User: The target is a plasmid stabilization system protein from Methanomicrobiales.

Target sequence: MFNILIEKRAEKFLKKLPIKSRRIIVEKILELKNNPFPGENKEKIFCPKPPEVYRLHISRSYTVFYIINIDDHLVKIEKIITIEGAHKDYSRR

Starting nanobody, numbered sequentially: DVQLQESGGGSVQAGGSLTLSCTASGLDASFYTMGWYRQAPGKERELIATITSGGTTTYKDSVQGRFIITRDNTGDNTKSTVTLQMNRLKPEDTAVYYCNTKDVISNKQTWGQGTRVTVSS

The predicted pose of the binder on its target:
């Protein structure tokens, strides 16, 4: 079981969304508490430098970038973007 | 700051029902998981039920099937009301029940003042 931490830029993104979209994304982020590892809609992104970054695809509209700290049982949500922006940010942090 | 207003509670005979209500304000409801804890005399406070902003629920095993948690957020998302319907009450359900909010961003918790529930045999 993992704890979730949402970083400020992800928080700012969420606060700009319509309320219904915000609720959907937060609900999907909370599912990472049970299993943040690769699977359906979740994948590891190749990064030449630590830490390893993962992405979660939501409703074909959003991508959530996150880091897993296994030792602390922590999932840190770093950034959320639209699908169009996800292609541009694929190798960035 | 998050503010909680609790209501409900009271005394009932075993087999009866009670409804607890809690309204949270001063928040963005999308970012809060809400729930109920209880504390019987001489015992530690225990989690009874939770509900996320999106409606996902959890229950303590001993209340599952008897207690129902529901949640209604205002359209502007500045208030959230959770309701705990307690059915088929037993004397062991006697406790003070506390409304709880948990901020999913910071993990900070806010607690209600507590609502007494007494179930007599």
């Amino acid at each position: 079981m993992f704890n979730i931490l949402i970083e400020k830029r992800a928080e700012k993104f969420l606060k700009k969304l319509p309320i219904k979209s915000r609720r959907i994304i937060v609900e999907k982020i909370l599912e990472l508490k049970n299993n943040p590892f690769p699977g359906e809609n979740k994948e590891k992104i190749f990064c030449p430098k630590p830490p390893e970054v993962y992405r979660l695809h939501i409703s074909r509209s959003y991508t959530v970038f996150y880091i897993i700290n296994i030792d602390d049982h922590l999932v840190k949500i770093e950034k959320i973007i639209t699908i169009e922006g996800a292609h541009k940010d694929y190798s960035r942090r | 700051d998050v503010q909680l207003q609790e209501s409900g509670g009271g005394s009932v005979q075993a087999g009866g029902s009670l409804t607890l209500s809690c309204t949270a304000s001063g928040l963005d409801a999308s970012f809060y998981t809400m729930g109920w804890y209880r504390q019987a005399p001489g015992k530690e406070r225990e989690l009874i039920a939770t509900i996320t902003s999106g409606g996902t629920t959890t229950y303590k095993d001993s209340v599952q099937g008897r207690f129902i948690i529901t949640r209604d957020n205002t359209g502007d998302n500045t208030k959230s009301t959770v309701t705990l319907q307690m059915n088929r009450l037993k004397p062991e359900d006697t406790a003070v029940y506390y409304c709880n909010t948990k901020d999913v961003i910071s993990n900070k918790q806010t607690w209600g003042q507590g609502t007494r529930v007494t179930v007599s045999s």

The structures and binding effects discussed here are all computed, not measured.

The binder's T33, in CDR1, only grazes the target's L30. In which direction does T33I push predicted binding?

Model: Upward, so this variant becomes the reference. I33 packs against L30, probably because a longer, nonpolar side chain suits a leucine neighbor better than threonine does.

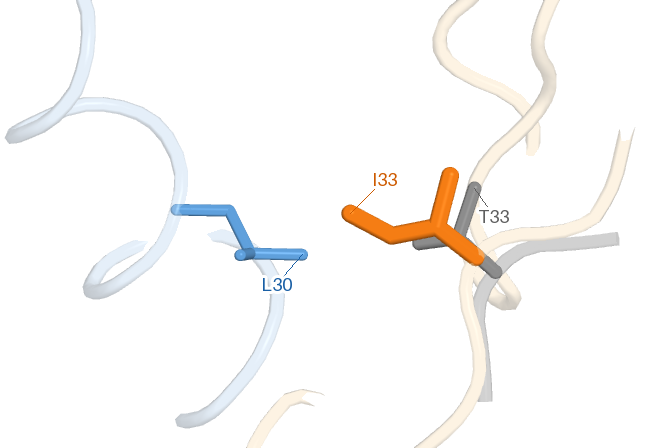
T33I beside target L30, with the old side chain gray, the new one orange and target residues blue. Here and below, any dashes link polar atoms that lie close in one sampled model; the text counts only contacts that most of the models share.

User: The binder's G55, in CDR2, has no lasting target contact. Is the G55A variant predicted to bind more strongly?

Model: No, it appears comparable, and the reference stands. A55 makes no lasting contact either, so its methyl group seems to have nothing to work with.

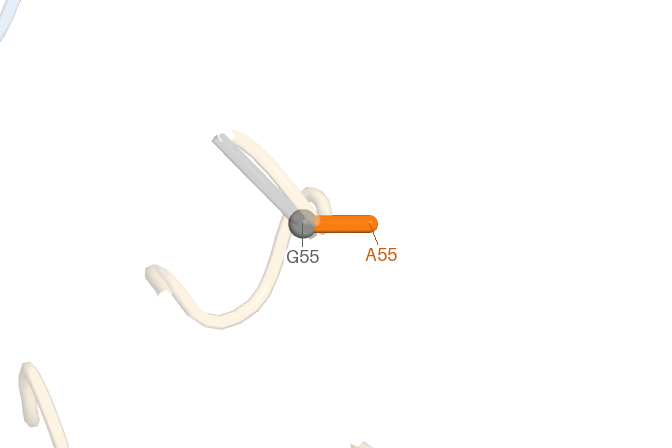
G55A, with no target residue close enough to draw.

User: In CDR3, I105 rests against the target's I6 and E11, while N107 hydrogen-bonds to its I4 backbone. With I105L and N107H, would the binder be expected to hold on more firmly?

Model: Yes, more firmly, and both swaps enter the reference. L105 and H107 keep those contacts, while binder K102 no longer sits near the like-charged target K33. Reduced repulsion may help, but neither swap can be credited alone.

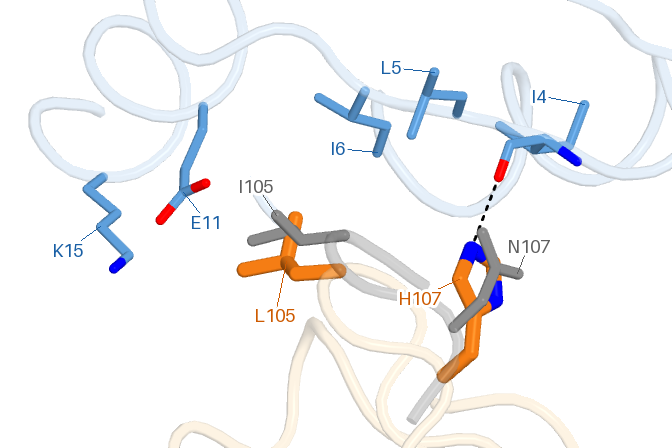
I105L and N107H near target I4, I6 and E11.

User: The binder's S30, in CDR1, lies against target R22, and S53, in CDR2, brushes R23. Which way do S30V and S53G move predicted binding?

Model: Upward, and both are carried forward. V30 reaches the target's R22, R23 and V26, while G53 just skims R23 and E27. Wider nonpolar packing plausibly outweighs two losses on R23: the packing of binder N73 and the hydrogen bond from framework N77.

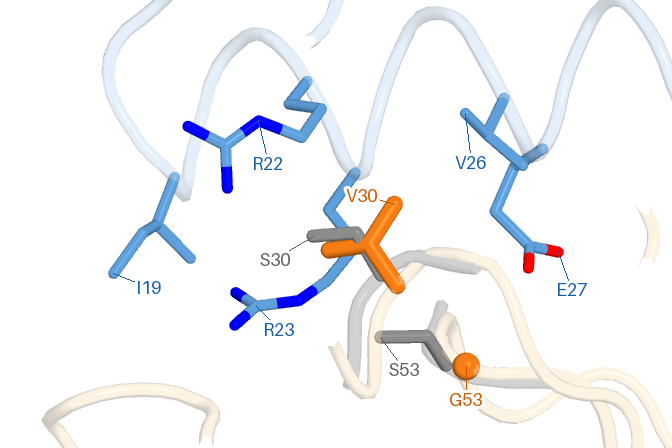
S30V and S53G near target R22, R23, V26 and E27.

User: G53 now skims the target's R23 and E27, and L105 meets I6 and E11. Is a variant with G53Y and L105K predicted to bind more strongly?

Model: No, it appears to bind much more weakly, so the reference stays. No reliable binding arrangement emerges. Tyrosine may crowd the target helix, or lysine may sit badly beside nonpolar I6; this step cannot separate them.

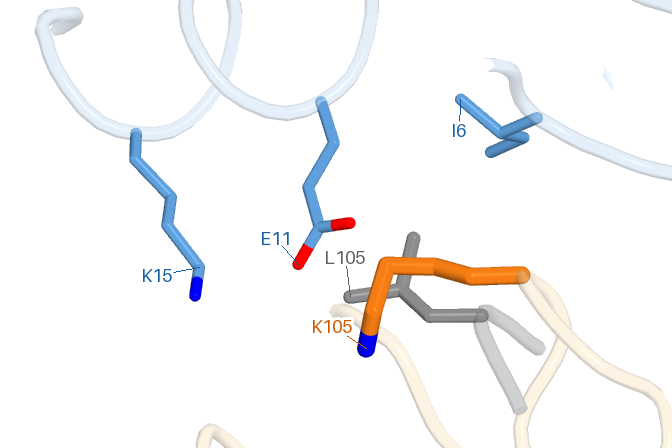
L105K near target I6, E11 and K15.

User: Suppose only L105 changes, at that same contact with I6 and E11. Would L105M give a firmer modelled hold?

Model: No, a far looser one, and leucine stays. M105 touches the same two residues, so the contacts do not explain the drop. Perhaps a branched side chain fits better than a flexible, unbranched one.

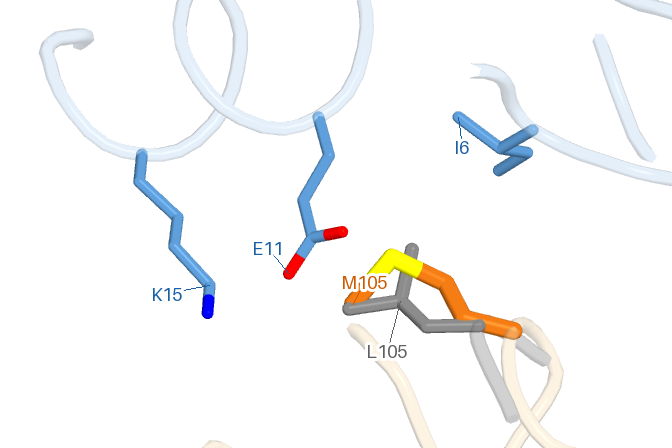
L105M near target I6, E11 and K15.

User: G53 has only its glancing contact with target R23 and E27. In which direction does G53S, restoring the original serine, push predicted binding?

Model: Upward, giving a new reference. S53 packs against R23 and hydrogen-bonds to it, and binder N77 regains its own bond to that arginine. The hydroxyl seems useful here, and the earlier paired gain can now be traced to S30V.

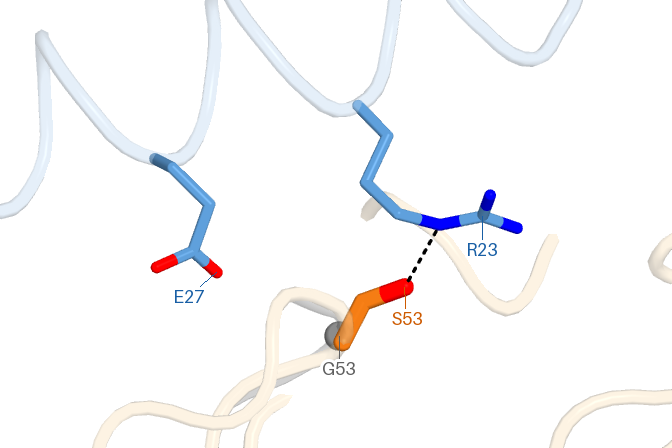
G53S beside target R23 and E27.

User: The backbone of binder G54, in CDR2, hydrogen-bonds to target E27. Is the G54D variant predicted to bind more strongly?

Model: No, it appears far weaker and is dropped. The model cannot place this binder with confidence. Aspartate would bring a negative charge next to E27, making repulsion a likely cause.

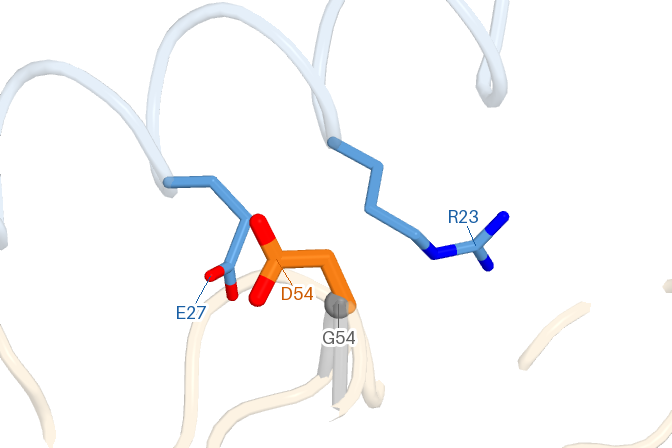
G54D laid onto the reference pose, near target R23 and E27.

User: T56, in CDR2, also hydrogen-bonds to target E27, and V104, in CDR3, leans on L30. Would T56S with V104I be expected to grip more firmly?

Model: No, about as firmly as before, so neither is kept. S56 preserves the bond, as its hydroxyl allows, and I104 reaches I6 as well as L30. Both conservative swaps seem tolerated, though opposing effects could be cancelling.

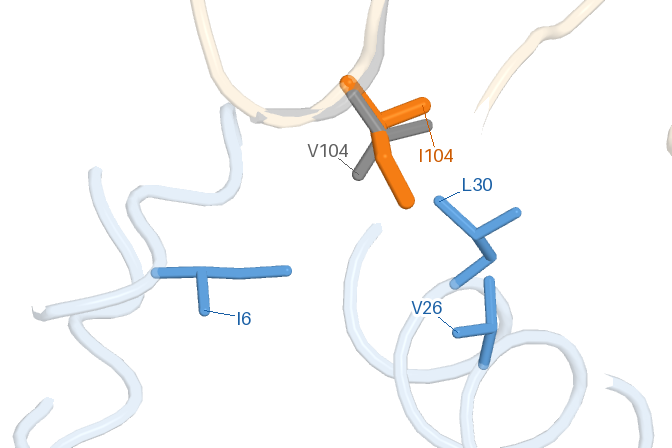
V104I near target I6, V26 and L30.

User: In CDR1, D28 forms a salt bridge with target R22, and V30 nestles against R22, R23 and V26. Where do D28E and V30W send predicted binding?

Model: Sharply downward, leaving the reference unchanged. The modelled complex becomes too uncertain to read contacts from. Tryptophan may be too large for valine's space, or the longer glutamate may misplace the salt bridge.

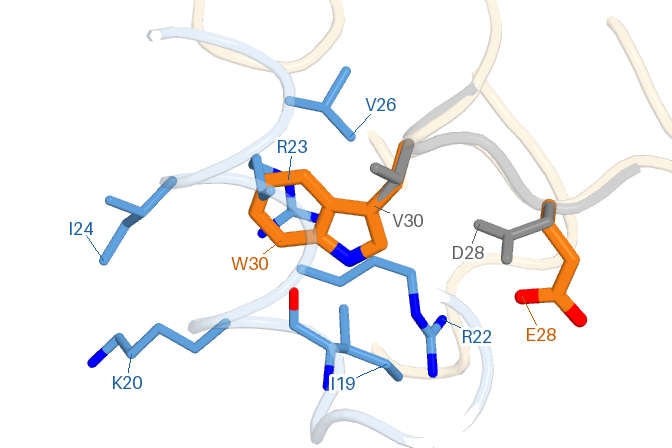
D28E and V30W laid onto the reference pose, near target R22, R23 and V26.

User: Take V30 alone, against those same three residues. Is the V30A variant predicted to bind more strongly?

Model: No, it appears much weaker, and valine stays. A30 still meets R22 and R23 but loses V26, and binder S53 loses its hydrogen bond to R23. Valine probably both fills the gap to V26 and helps position the arginine.

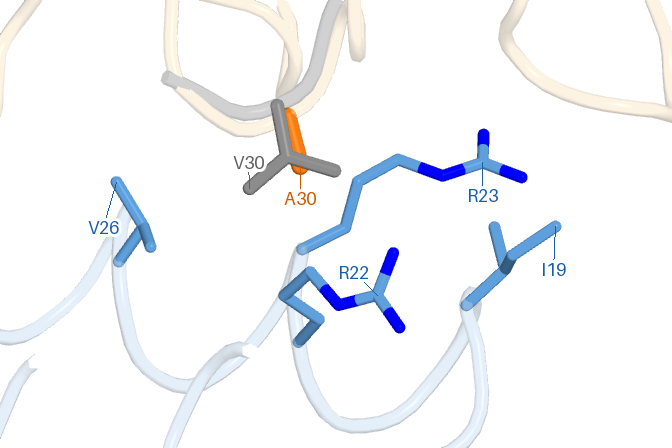
V30A near target R22, R23 and V26.

User: The binder's T52, in CDR2, hydrogen-bonds to target E27 and presses against L30. Would T52N make the predicted hold firmer?

Model: No, far less firm, so it is set aside. No dependable pose is found. Threonine offers a hydroxyl for the glutamate and a methyl for the leucine, a combination that asparagine's amide probably cannot replace.

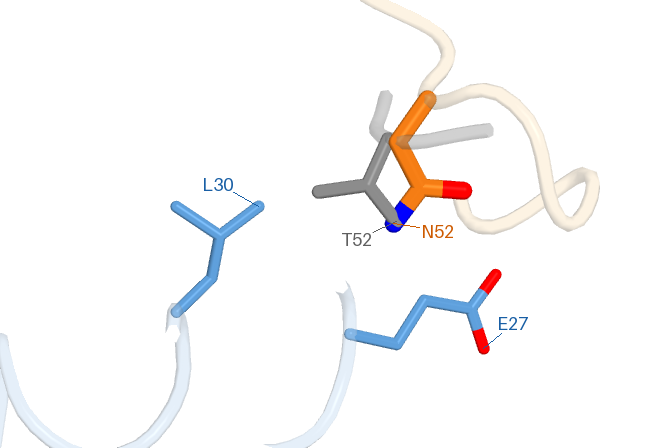
T52N beside target E27 and L30.

User: F31, in CDR1, sits among the target's L14, K15, R22 and V26. In which direction does F31L push computed binding?

Model: Steeply downward, and phenylalanine remains. L31 makes only faint contact with K15 and V26. Being nonpolar is apparently not enough: the broad ring seems necessary to span this patch, including the carbon stretches of the lysine and arginine.

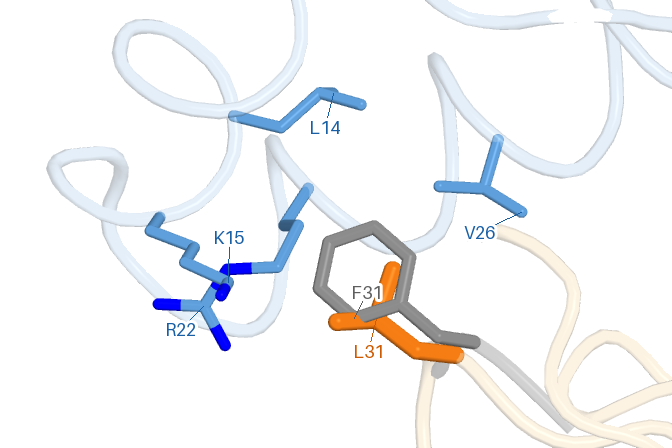
F31L among target L14, K15, R22 and V26.

User: With F31 in that patch and T52 against E27 and L30, is a variant carrying F31Q and T52M predicted to bind more strongly?

Model: No, it appears far weaker, and the reference holds. Its placement on the target is unresolved. Glutamine puts a polar group where the ring was, and methionine has no hydroxyl for E27; either could be responsible.

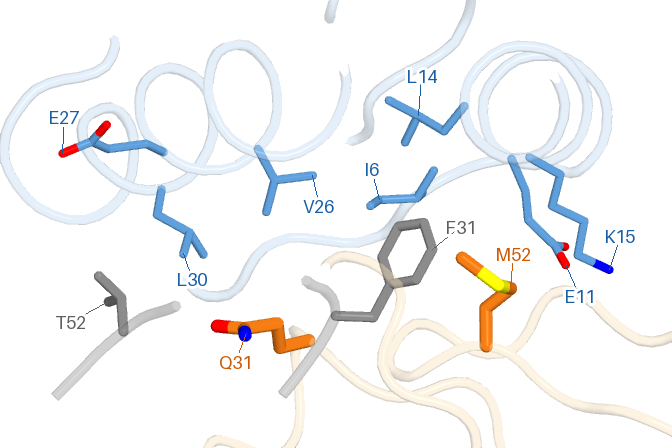
F31Q and T52M near target L14, K15, V26, E27 and L30.

User: Back at G54, with its backbone bond to target E27, would G54A be expected to tighten the hold?

Model: No, it holds about as firmly, so glycine stays. A54 packs against R23 and E27, perhaps making up for the backbone bond, which no longer shows. A small side chain evidently fits, suggesting that aspartate's trouble is its charge or extra size.

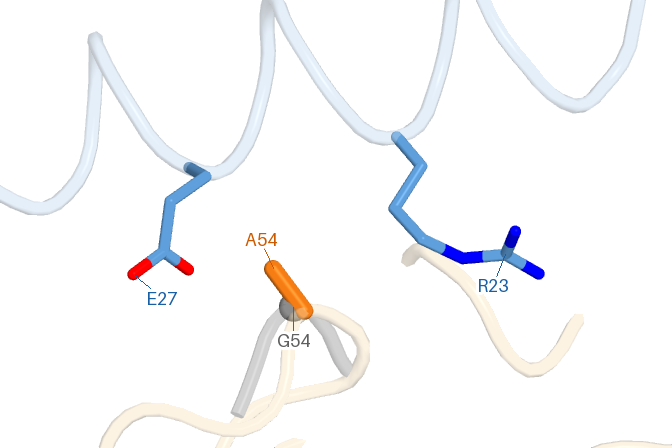
G54A beside target R23 and E27.

User: F31 covers the target's L14, K15, R22 and V26, and S53 bonds to R23. Which way do F31L and S53T push predicted binding?

Model: Far downward, and neither is adopted. The prediction settles on no trustworthy complex. F31L is very costly by itself, so this step says little about threonine at position 53.

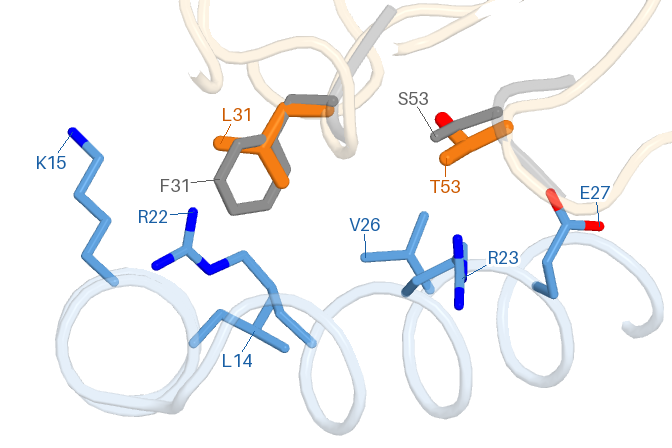
F31L and S53T near target L14, K15, R22, R23 and V26.

User: V30 touches target R22, R23 and V26, while S53 packs against and bonds to R23. Is the variant with V30A and S53A predicted to bind more strongly?

Model: No, it appears weaker, and the reference stays. A30 again misses V26, and A53, lacking a hydroxyl, merely brushes E27. The drop is milder than with V30A alone, which the contacts do not explain.

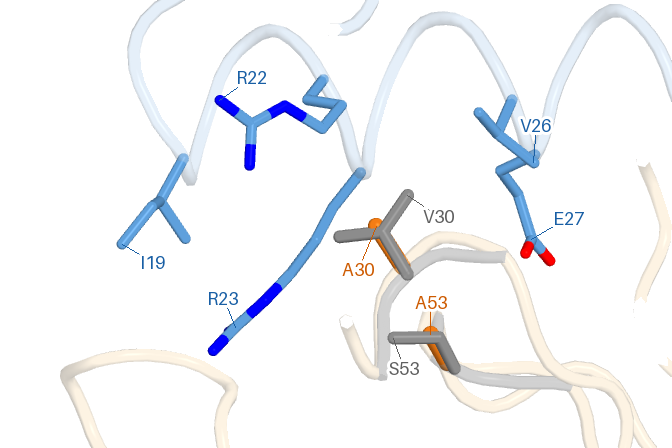
V30A and S53A near target R22, R23, V26 and E27.

User: D28 pairs with the target's R22, and T56 bonds to its E27. With D28T and T56R, would the modelled hold be firmer?

Model: No, much less firm, so both are discarded. There is no convincing pose to inspect. Threonine gives up the charge that complements R22, and arginine, though opposite in charge to E27, may be too long here. Their separate effects are unknown.

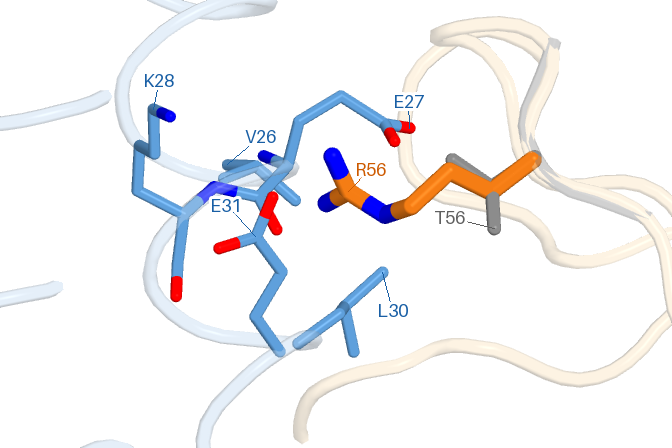
T56R laid onto the reference pose, near target E27, L30 and E31.

User: Consider F31 again, lying across target L14, K15, R22 and V26. In which direction does F31T push predicted binding?

Model: Strongly downward, and the reference is unchanged. The binder has no well-defined position on the target. Small, polar threonine presumably leaves the patch uncovered, consistent with the result for leucine.

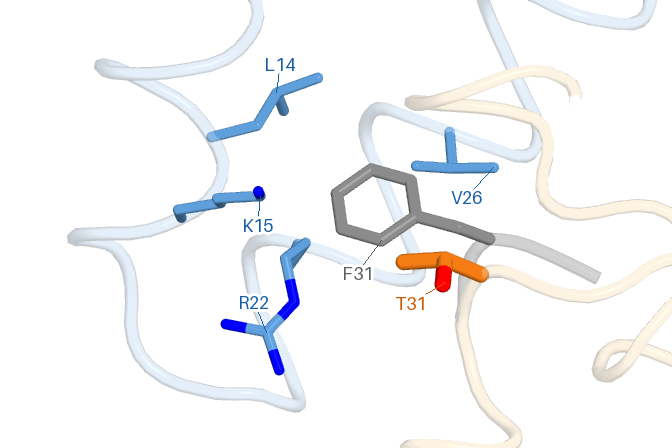
F31T among target L14, K15, R22 and V26.

User: Which design is best overall?

Model: The reference reached at G53S, which differs from the start by S30V, T33I, I105L and N107H. It is predicted to bind far better than the starting nanobody, with a confidently modelled interface.

Its sequence: DVQLQESGGGSVQAGGSLTLSCTASGLDAVFYIMGWYRQAPGKERELIATITSGGTTTYKDSVQGRFIITRDNTGDNTKSTVTLQMNRLKPEDTAVYYCNTKDVLSHKQTWGQGTRVTVSS

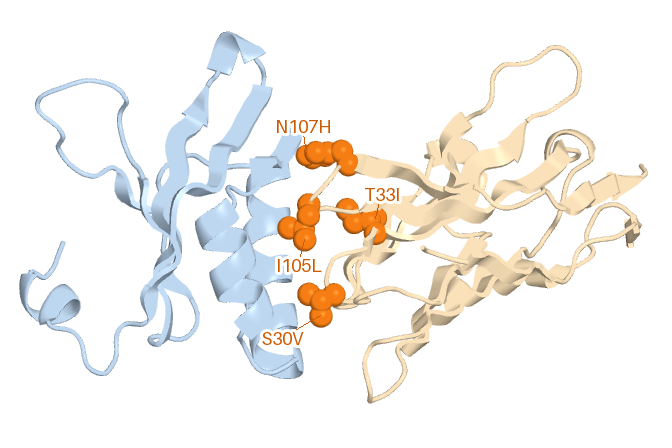
The final complex, with the target pale blue, the binder pale orange and side chains that differ from the start as orange spheres.

User: What does this target want from a binder?

Model: The predictions favor closely fitted nonpolar side chains surrounded by short polar ones. In CDR1, that means phenylalanine at 31 across the target's L14, K15, R22 and V26, valine at 30 reaching V26, and isoleucine at 33 against L30. Binder D28 supplies a salt bridge to R22, though it is never changed alone.

In CDR2, they favor small hydroxyl-bearing residues: T52 and T56 for the target's E27, and S53, joined by framework N77, for R23. Position 54 accepts glycine or alanine. In CDR3, V104 covers L30, L105 meets I6 and E11, and H107 bonds to the I4 backbone.

They disfavor shrinking binder positions 30 or 31, an acid at 54, asparagine at 52 and methionine at 105. Bulky residues at 30, 53 or 56 also look risky, although that evidence comes only from paired swaps.